The starting design is a nanobody of 119 residues, modelled against a RelE/ParE family toxin from a type II toxin-antitoxin system of Opitutaceae. All structures and outcomes described here are computational predictions, not experimental measurements.

Target sequence: MTGKPVVALAIVSEDVQNAYDYFSARLPEGGDRFLDRYFETTDRIAINPWSYPVKFDDYHRALIPRSDFAIYYFQEKTRSVVVAVIHARRNPRLILNLARGRR

Starting nanobody: QVQLVESGGGLVQPGGSLRLSCAASGFLLVLFEMYWVRQAPGKGPEWLSHMEIHGNSAKYTDSVKGRFTISRDNAKNTLYLQMNSLKPDDTAVYYCVAKADFDPGIEYWGQGTQVTVSS

Here is the predicted structure of the unmutated complex.
Amino acid sequence: MTGKPVVALAIVSEDVQNAYDYFSARLPEGGDRFLDRYFETTDRIAINPWSYPVKFDDYHRALIPRSDFAIYYFQEKTRSVVVAVIHARRNPRLILNLARGRR
Amino acid sequence: QVQLVESGGGLVQPGGSLRLSCAASGFLLVLFEMYWVRQAPGKGPEWLSHMEIHGNSAKYTDSVKGRFTISRDNAKNTLYLQMNSLKPDDTAVYYCVAKADFDPGIEYWGQGTQVTVSS
């Protein structure tokens, strides 16, 4: 019930970089605005990791507002671990396989 | 292809200023715990300053507090160390270091840039 820190697997930096580049190519300051929303979402996960539903296995999905990207994470006893940041409309089976492969 | 490249070092007189830069490639700096570390000849590393993931909070060791300022430019993916009121004791190789938050044992180091403070 109480909040936990959020950490991200090292490979998630590539996911966030990809989204950043996508928005930067389409909108003025788009990448920076995406990062703001990404961090707002991880802050909410840190406050209450149960704010977002479990979608498969023990992976939660938190949609990043106004972006079509989602944060996938699982909980440990003392922290939440971001495993992927990817487009929310991707095939769920591919997302699950990706998450399992990273863990 | 994570790479950190420091620059801006050189020879400066006591009381002078330098600005060090650390350009990152292969990752977004804002996603890592970032540090400036220096090592003087014959001494162990001294962890000078820390910029936290996400926030703009900065922390400093006592020896540089008030004289050095860490900052980050997200658009350029570059970390800076503004060094003012330099003293001969500040002579060292200065390194930029990135640490992963999920496993703090994972560290990425730049090659370092030499700062020499001498009359």
């Amino acid at each position: 019930m109480t909040g936990k820190p959020v950490v991200a697997l090292a490979i998630v930096s590539e996911d966030v970089q990809n989204a950043y580049d996508y928005f930067s190519a389409r909108l003025p300051e788009g990448g920076d605005r995406f990062l703001d929303r990404y961090f707002e979402t991880t802050d909410r996960i840190a406050i209450n990791p149960w704010s977002y539903p479990v979608k498969f296995d023990d992976y939660h999905r938190a949609l990043i507002p106004r972006s079509d990207f989602a944060i996938y994470y699982f909980q440990e006893k003392t922290r939440s671990v971001v495993v992927a940041v990817i487009h929310a409309r991707r095939n769920p089976r591919l997302i699950l396989n990706l998450a399992r492969g990273r863990r | 292809q994570v790479q950190l490249v420091e620059s801006g070092g050189g020879l400066v007189q006591p009381g002078g200023s330098l600005r060090l830069s650390c350009a990152a490639s292969g990752f977004l700096l804002v996603l890592f715990e970032m540090y400036w570390v220096r090592q003087a000849p014959g001494k162990g590393p001294e962890w000078l300053s820390h910029m936290e993931i996400h926030g703009n909070s900065a922390k400093y060791t006592d020896s540089v507090k008030g004289r050095f300022t860490i900052s980050r430019d997200n658009a350029k993916n570059t970390l800076y160390l503004q060094m003012n009121s330099l003293k001969p004791d500040d002579t060292a190789v200065y390194y930029c270091v990135a640490k992963a938050d999920f496993d703090p044992g994972i560290e990425y180091w730049g090659q370092g840039t030499q700062v020499t403070v001498s009359s």

Residues are numbered sequentially along each chain, not by an antibody scheme. The nanobody's CDR1 lies against a helical surface of the target: Leu28 meets target Val16, Gln17 and Tyr20, Val30 meets Leu35 and Phe39, Leu31 meets Ser13, Val16 and Phe39, and Phe32 meets Ser13. His54 of CDR2 also rests on target Phe39. CDR3 reaches the target's strands, where Asp101 packs against Val7 and hydrogen-bonds to the Ala8 backbone. Next to it, the binder's Phe102 touches Leu9, in a target loop, and makes a backbone hydrogen bond to Arg79.

Each mutant is built from, and compared with, the best design so far, called the incumbent. Edits always refer to binder residues.

## Mutant 1: Phe27Leu and Leu31Ser

Both edits fall in CDR1, where Phe27 only grazes target Gln17 and Leu31 lies against Ser13, Val16 and Phe39. The pair is predicted to be harmful, and no reliable pose emerges. Serine probably leaves much of that greasy patch uncovered, although the loss of the ring at position 27 may also contribute.

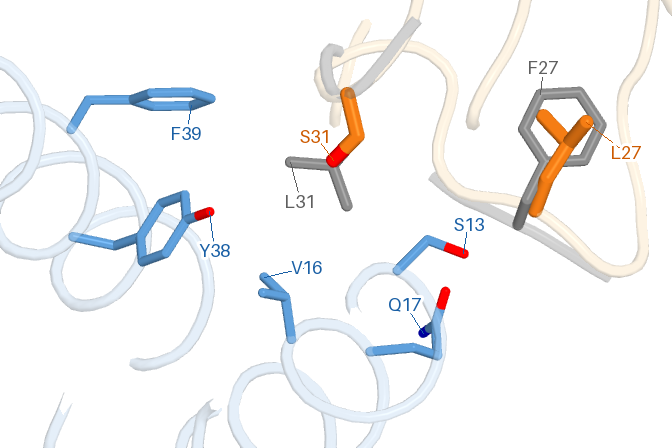
Leu31Ser and Phe27Leu overlaid on the incumbent's pose near target Ser13, Val16, Gln17 and Phe39, with old side chains gray, new ones orange and target residues blue. Throughout, dashed lines are the polar contacts of just the one model drawn; the description keeps to bonds found in a majority of the models.

## Mutant 2: Leu28Val and Leu31Tyr

This mutant shortens Leu28, which contacts target Val16, Gln17 and Tyr20, and enlarges Leu31, which contacts Ser13, Val16 and Phe39. It underperforms in silico and cannot be placed with confidence. Valine may fall short of the helix, or tyrosine may crowd it.

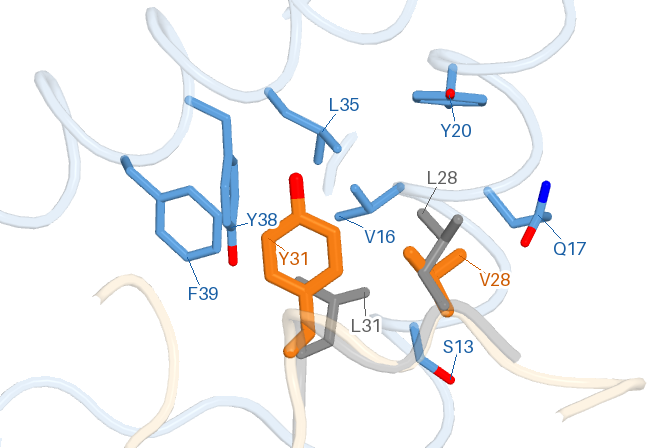
Leu28Val and Leu31Tyr overlaid on the incumbent's pose, beside target Val16, Tyr20 and Phe39.

## Mutant 3: Phe102Trp

Tryptophan replaces the CDR3 phenylalanine that touches target Leu9 and bonds through its backbone to Arg79. The mutant ranks lower. Its binding mode is uncertain, but the fused rings may be too broad for the space beside the strands.

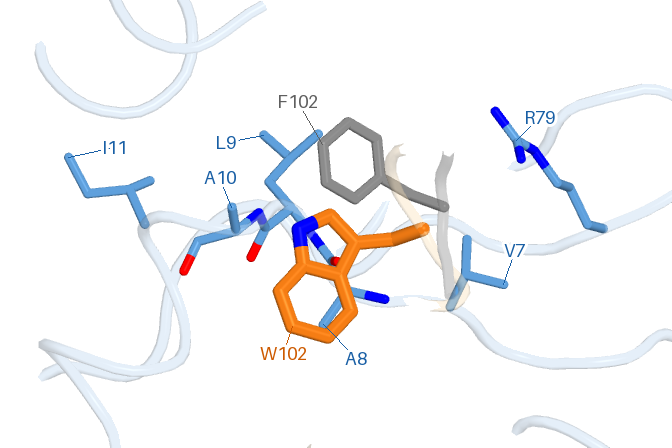
Phe102Trp overlaid on the incumbent's pose, near target Val7, Leu9 and Arg79.

## Mutant 4: Leu31Ile and Phe102Leu

Leu31, on target Ser13, Val16 and Phe39, becomes its isomer, while Phe102, on Leu9, loses its ring. Together the edits are predicted to weaken binding, and they yield no dependable complex. Both new residues are hydrophobic, which suggests that shape matters at one or both sites.

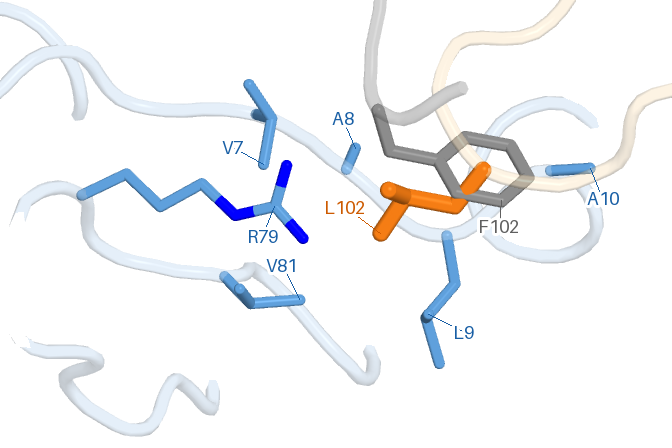
Phe102Leu, shown with target Val7, Leu9, Arg79 and Val81.

## Mutant 5: Asp101Leu

Asp101 in CDR3 packs against target Val7 and hydrogen-bonds to the backbone of Ala8. Substituting leucine is predicted to be damaging, and the model settles on no clear arrangement. An exposed strand edge offers polar backbone groups, and a hydrocarbon side chain presumably cannot satisfy them as aspartate can.

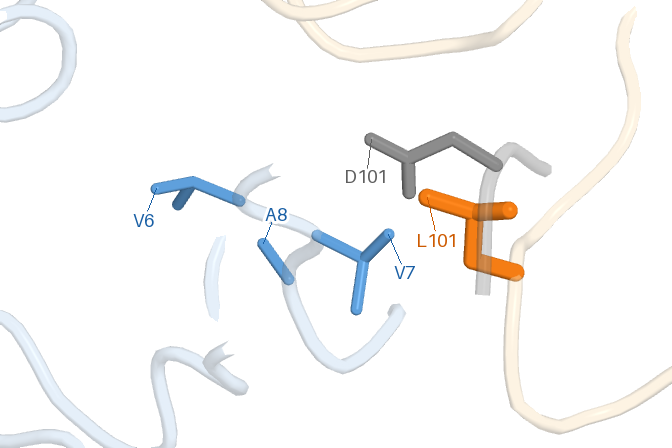
Asp101Leu beside target Val6, Val7 and Ala8.

## Mutant 6: Leu31Phe

Here Leu31 alone changes, placing an aromatic residue by target Ser13, Val16 and Phe39. The result ranks below the incumbent, with no trustworthy pose to inspect. A rigid, flat ring may fit less readily between these helical side chains than leucine does.

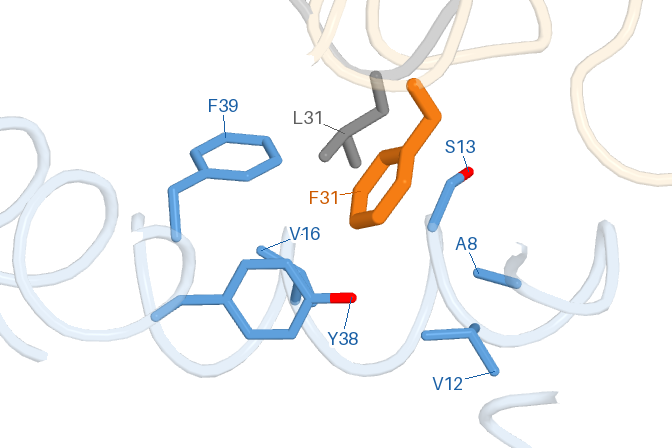
Leu31Phe among target Val12, Ser13, Val16, Tyr38 and Phe39.

## Mutant 7: Leu28Tyr and Ile53Val

Leu28 rests on target Val16, Gln17 and Tyr20, whereas Ile53 in CDR2 only brushes Phe39. With tyrosine and valine in their places, the mutant outperforms the start in silico by a wide margin and becomes the incumbent.

The pose shifts. Tyr28 lies along target Ser13, Glu14 and Gln17, and Val53 now packs against Phe39. The binder's Val30 leaves Phe39 for Ser13 and Val16, its Leu31 gains Val12, and its Phe32 largely lets go of Ser13. Tyrosine plausibly suits this polar stretch of helix by offering both a broad face and a hydroxyl. The gain could nevertheless come from either edit, or from the reseating they produce together.

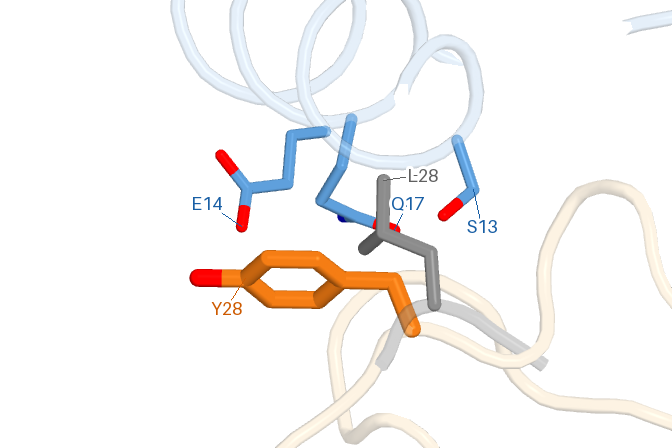
Leu28Tyr with target Ser13, Glu14 and Gln17, the earlier binder superposed on the mutant's pose.

## Mutant 8: Leu31Asn

In the new incumbent, Leu31 is surrounded by target Val12, Ser13, Val16, Tyr38 and Phe39. Asparagine at this position is predicted to be very harmful, and no credible pose remains. It resembles leucine in size, so the likely cost is that of burying an amide among mostly nonpolar neighbours.

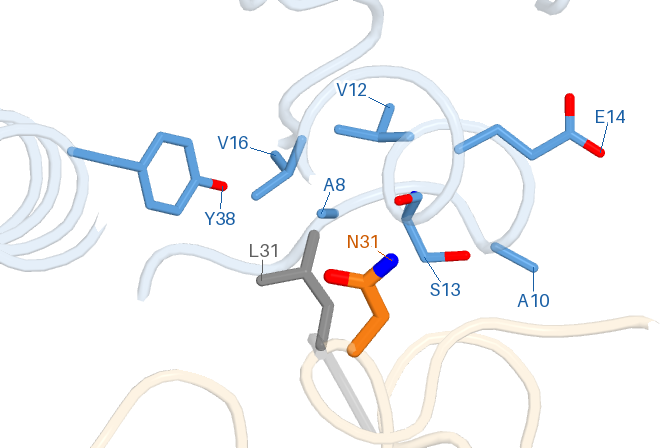
Leu31Asn overlaid on the incumbent's pose, near target Val12, Ser13, Val16 and Tyr38.

## Mutant 9: Tyr28Arg

Arginine replaces the tyrosine lying along target Ser13, Glu14 and Gln17. This mutant ranks lower. Arg28 packs against target Tyr20 and hydrogen-bonds to it, instead of pairing with the acidic Glu14. The binder's Phe32 regains Ser13, while its Phe102 loses Ala8. The new bond apparently does not repay the loss of the ring's packing on the helix.

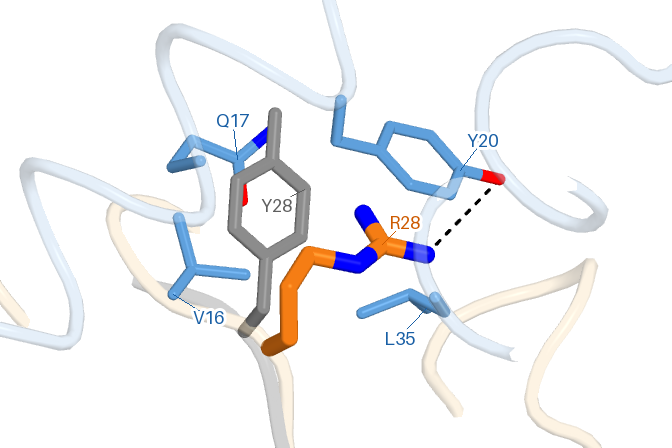
Tyr28Arg near target Val16, Gln17 and Tyr20, with the incumbent superposed on the mutant's pose.

## Mutant 10: Leu31Lys

This edit puts a positive charge where Leu31 meets target Val12, Ser13, Val16, Tyr38 and Phe39. Binding is predicted to weaken sharply. The nanobody adopts a different pose, in which Lys31 packs against target Tyr20 and forms a salt bridge with target Asp32. The charge is probably unwelcome in the original pocket, and finding a partner elsewhere does not compensate.

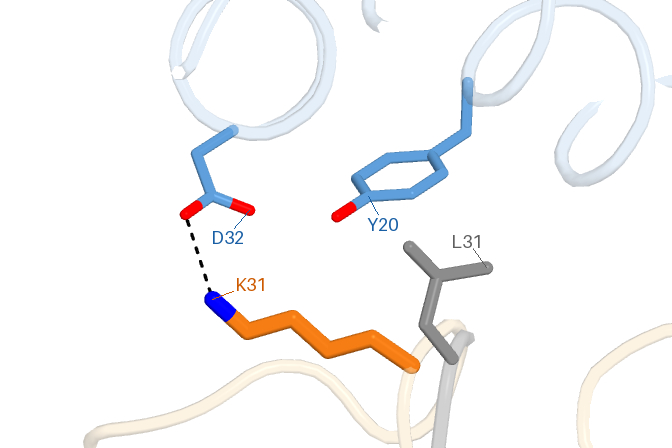
Leu31Lys with target Tyr20 and Asp32, the incumbent superposed on the mutant's pose.

## Mutant 11: His54Leu

His54 in CDR2, which rests on target Phe39, becomes leucine. The mutant underperforms in silico. Leu54 still packs against Phe39, so the contacts do not explain the decline. Histidine's compact, polar ring may simply suit this spot better.

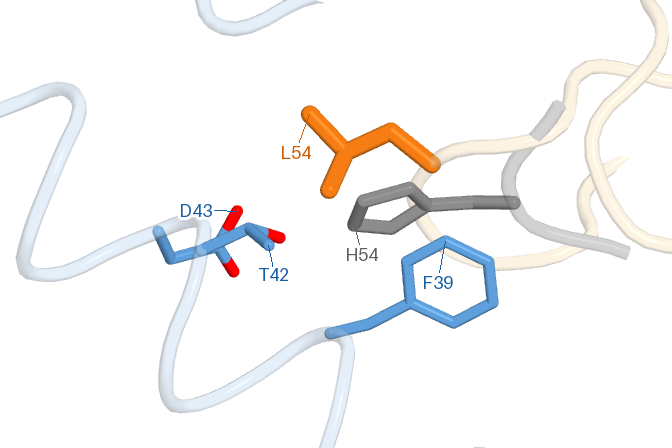
His54Leu beside target Phe39, Thr42 and Asp43.

## Mutant 12: Leu31Ser

Serine returns at position 31, this time alone, replacing the leucine among target Val12, Ser13, Val16, Tyr38 and Phe39. The edit is predicted to be severely damaging, and the complex is left poorly defined. A small polar side chain presumably neither fills the pocket nor matches its chemistry.

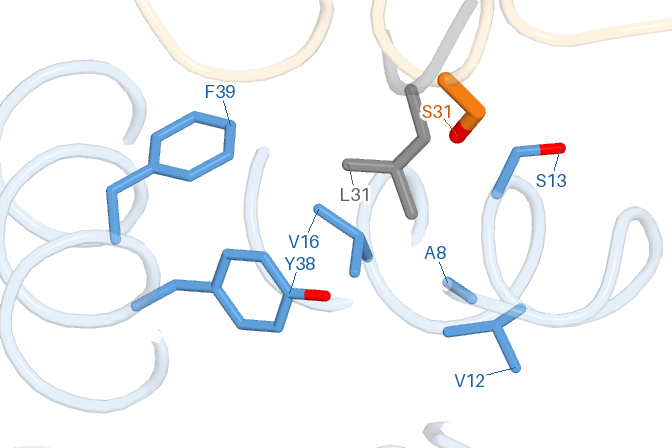
Leu31Ser overlaid on the incumbent's pose, among target Val12, Val16, Tyr38 and Phe39.

## Mutant 13: Tyr28Leu and Phe102Leu

Leucine replaces both Tyr28, on target Ser13, Glu14 and Gln17, and Phe102, which in the incumbent spans Val7, Ala8, Leu9, Arg79 and Val81. The combination ranks far lower.

Leu102 keeps target Val7, Ala8 and Leu9 but loses Arg79 and Val81, along with the backbone hydrogen bond. Leu28 packs against Gln17, Tyr20 and Leu35 and makes a backbone bond to Gln17. The binder's Ala100 picks up target Ala10, and CDR1 slides back toward its starting contacts, with Val30 returning to Phe39 and Leu31 leaving Val12. Since Val53 is still present, this hints that Tyr28 supports the shifted pose, though the CDR3 edit confounds that reading.

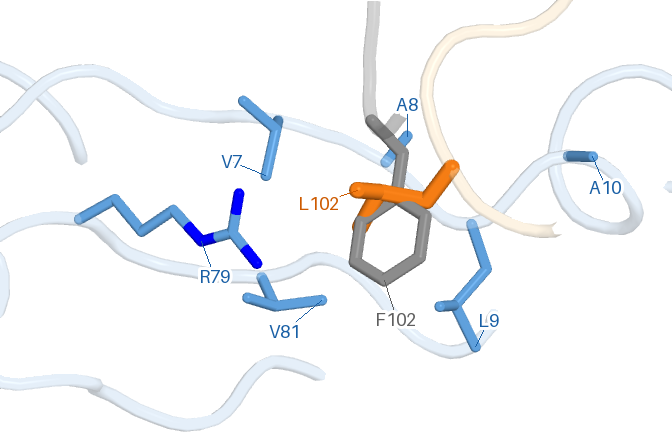
Phe102Leu with target Val7, Ala8, Leu9, Arg79 and Val81.

## Mutant 14: Phe32Pro

The binder's Phe32, now only in glancing contact with target Ser13, becomes proline. The mutant underperforms badly in silico and has no convincing pose. So slight a contact cannot account for this. Proline restricts the backbone and removes its amide hydrogen, which may distort CDR1 right beside Leu31.

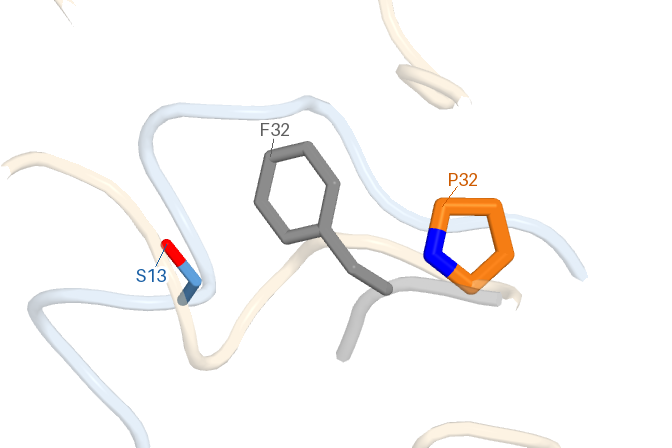
Phe32Pro overlaid on the incumbent's pose, next to target Ser13.

## Mutant 15: Tyr28Pro and His54Trp

Proline takes the place of Tyr28, on target Ser13, Glu14 and Gln17, and tryptophan that of His54, on Phe39. A large loss of binding is predicted, and the nanobody's placement is unresolved. Lost packing and a constrained CDR1 could be responsible, as could excess bulk in CDR2.

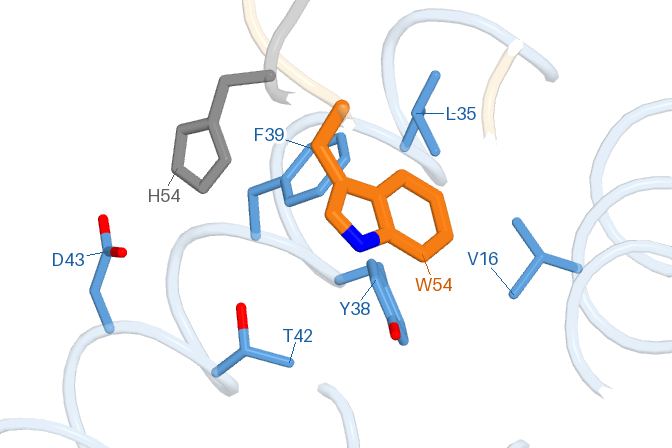
His54Trp overlaid on the incumbent's pose, near target Tyr38, Phe39, Thr42 and Asp43.

## Mutant 16: Phe102Tyr

A hydroxyl is added to the CDR3 ring that contacts target Val7, Ala8, Leu9, Arg79 and Val81. The edit is predicted to be advantageous, and this mutant becomes the incumbent. Tyr102 no longer packs against Ala8 but keeps the other partners and the backbone bond to Arg79. No new hydrogen bond appears, so the contacts leave the gain unexplained. Tyrosine may preserve the fit of a single ring while presenting a more polar tip to its surroundings.

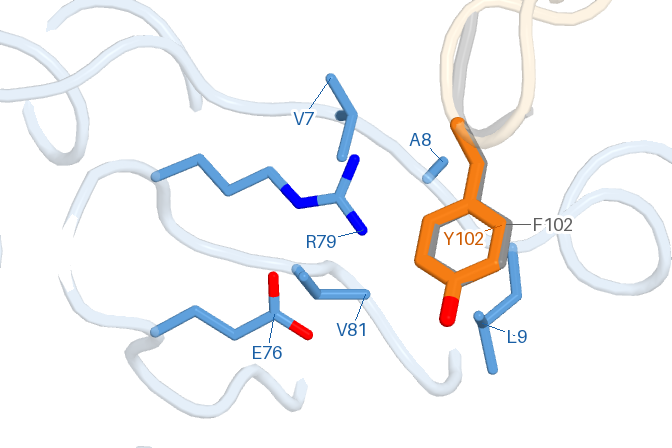
Phe102Tyr with target Val7, Leu9, Glu76, Arg79 and Val81.

## Mutant 17: Tyr28Ser and Tyr102Glu

Serine replaces Tyr28, on target Ser13, Glu14 and Gln17, and glutamate replaces Tyr102, on Val7, Leu9, Arg79 and Val81. The pair is predicted to be strongly harmful, leaving no well-supported pose. Glutamate might seem a partner for Arg79, but the existing bond there comes from the binder's backbone. Removing both rings probably sacrifices too much packing, though their shares cannot be separated.

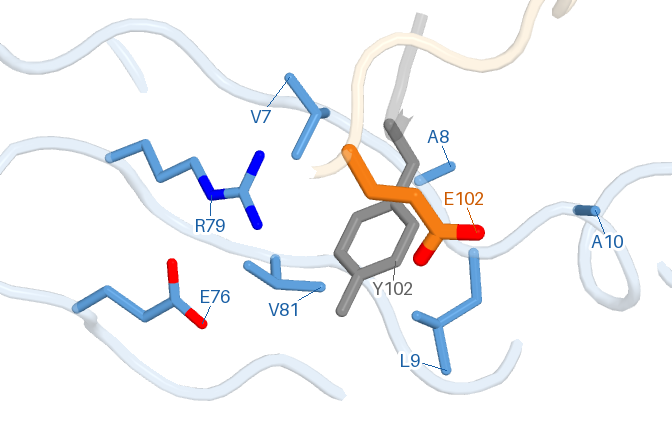
Tyr102Glu near target Val7, Leu9, Glu76, Arg79 and Val81.

## Mutant 18: Leu31Ile and Tyr102Leu

Isoleucine replaces Leu31 in the pocket of target Val12, Ser13, Val16, Tyr38 and Phe39, and leucine replaces Tyr102 against Val7, Leu9, Arg79 and Val81. The mutant ranks far below the incumbent. Ile31 retains Ser13, Val16 and Phe39 but misses Val12 and Tyr38. Leu102 touches only Ala8 and Ala10, without the bond to Arg79, and the binder's Val30 trades Ser13 for Gln17. Both edited sites seem less deeply engaged, and either could drive the loss.

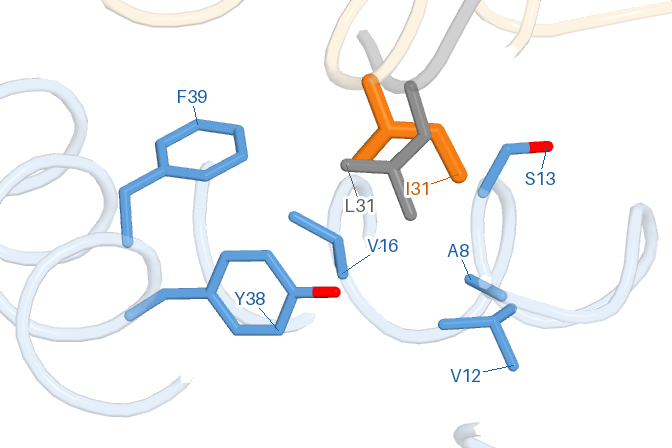
Leu31Ile among target Val12, Ser13, Val16, Tyr38 and Phe39.

## The final design and the target's preferences

The best design is mutant 16, which carries Leu28Tyr, Ile53Val and Phe102Tyr. It ranks far above the start, and its predicted interface is moderately confident.

Final nanobody: QVQLVESGGGLVQPGGSLRLSCAASGFYLVLFEMYWVRQAPGKGPEWLSHMEVHGNSAKYTDSVKGRFTISRDNAKNTLYLQMNSLKPDDTAVYYCVAKADYDPGIEYWGQGTQVTVSS

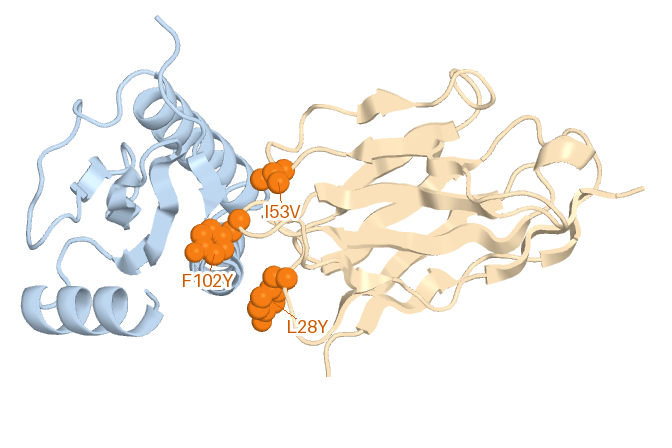
The final complex, with the target pale blue, the binder pale orange and the side chains that differ from the start as orange spheres.

On the target's helices, the predictions favor leucine at binder position 31, seated among Val12, Ser13, Val16, Tyr38 and Phe39. Polar, charged and aromatic replacements each rank lower, as do both mutants containing isoleucine there. Tyrosine is preferred to arginine at position 28, along target Ser13, Glu14 and Gln17, although its predicted benefit over leucine is never isolated. Val53, which arrives with it, joins His54 on target Phe39. The binder's Val30 covers Ser13, Val16 and Leu35, and its framework Asn74 packs on Tyr20 and makes a backbone bond to Gln17, but neither position is varied.

On the strands, the predictions favor keeping Asp101 with its bond to the target's Ala8 backbone. Position 102 does best with a single aromatic ring, preferably tyrosine, that packs against Val7, Leu9, Arg79 and Val81 while its backbone bonds to Arg79.

The predictions weigh against proline at binder position 32, tryptophan at 102, leucine at 54 or 101, and giving up established packing for a lone hydrogen bond or salt bridge. Overall, they favor a binder that holds the helices and strands at once, with side chains matched in shape as well as in hydrophobicity.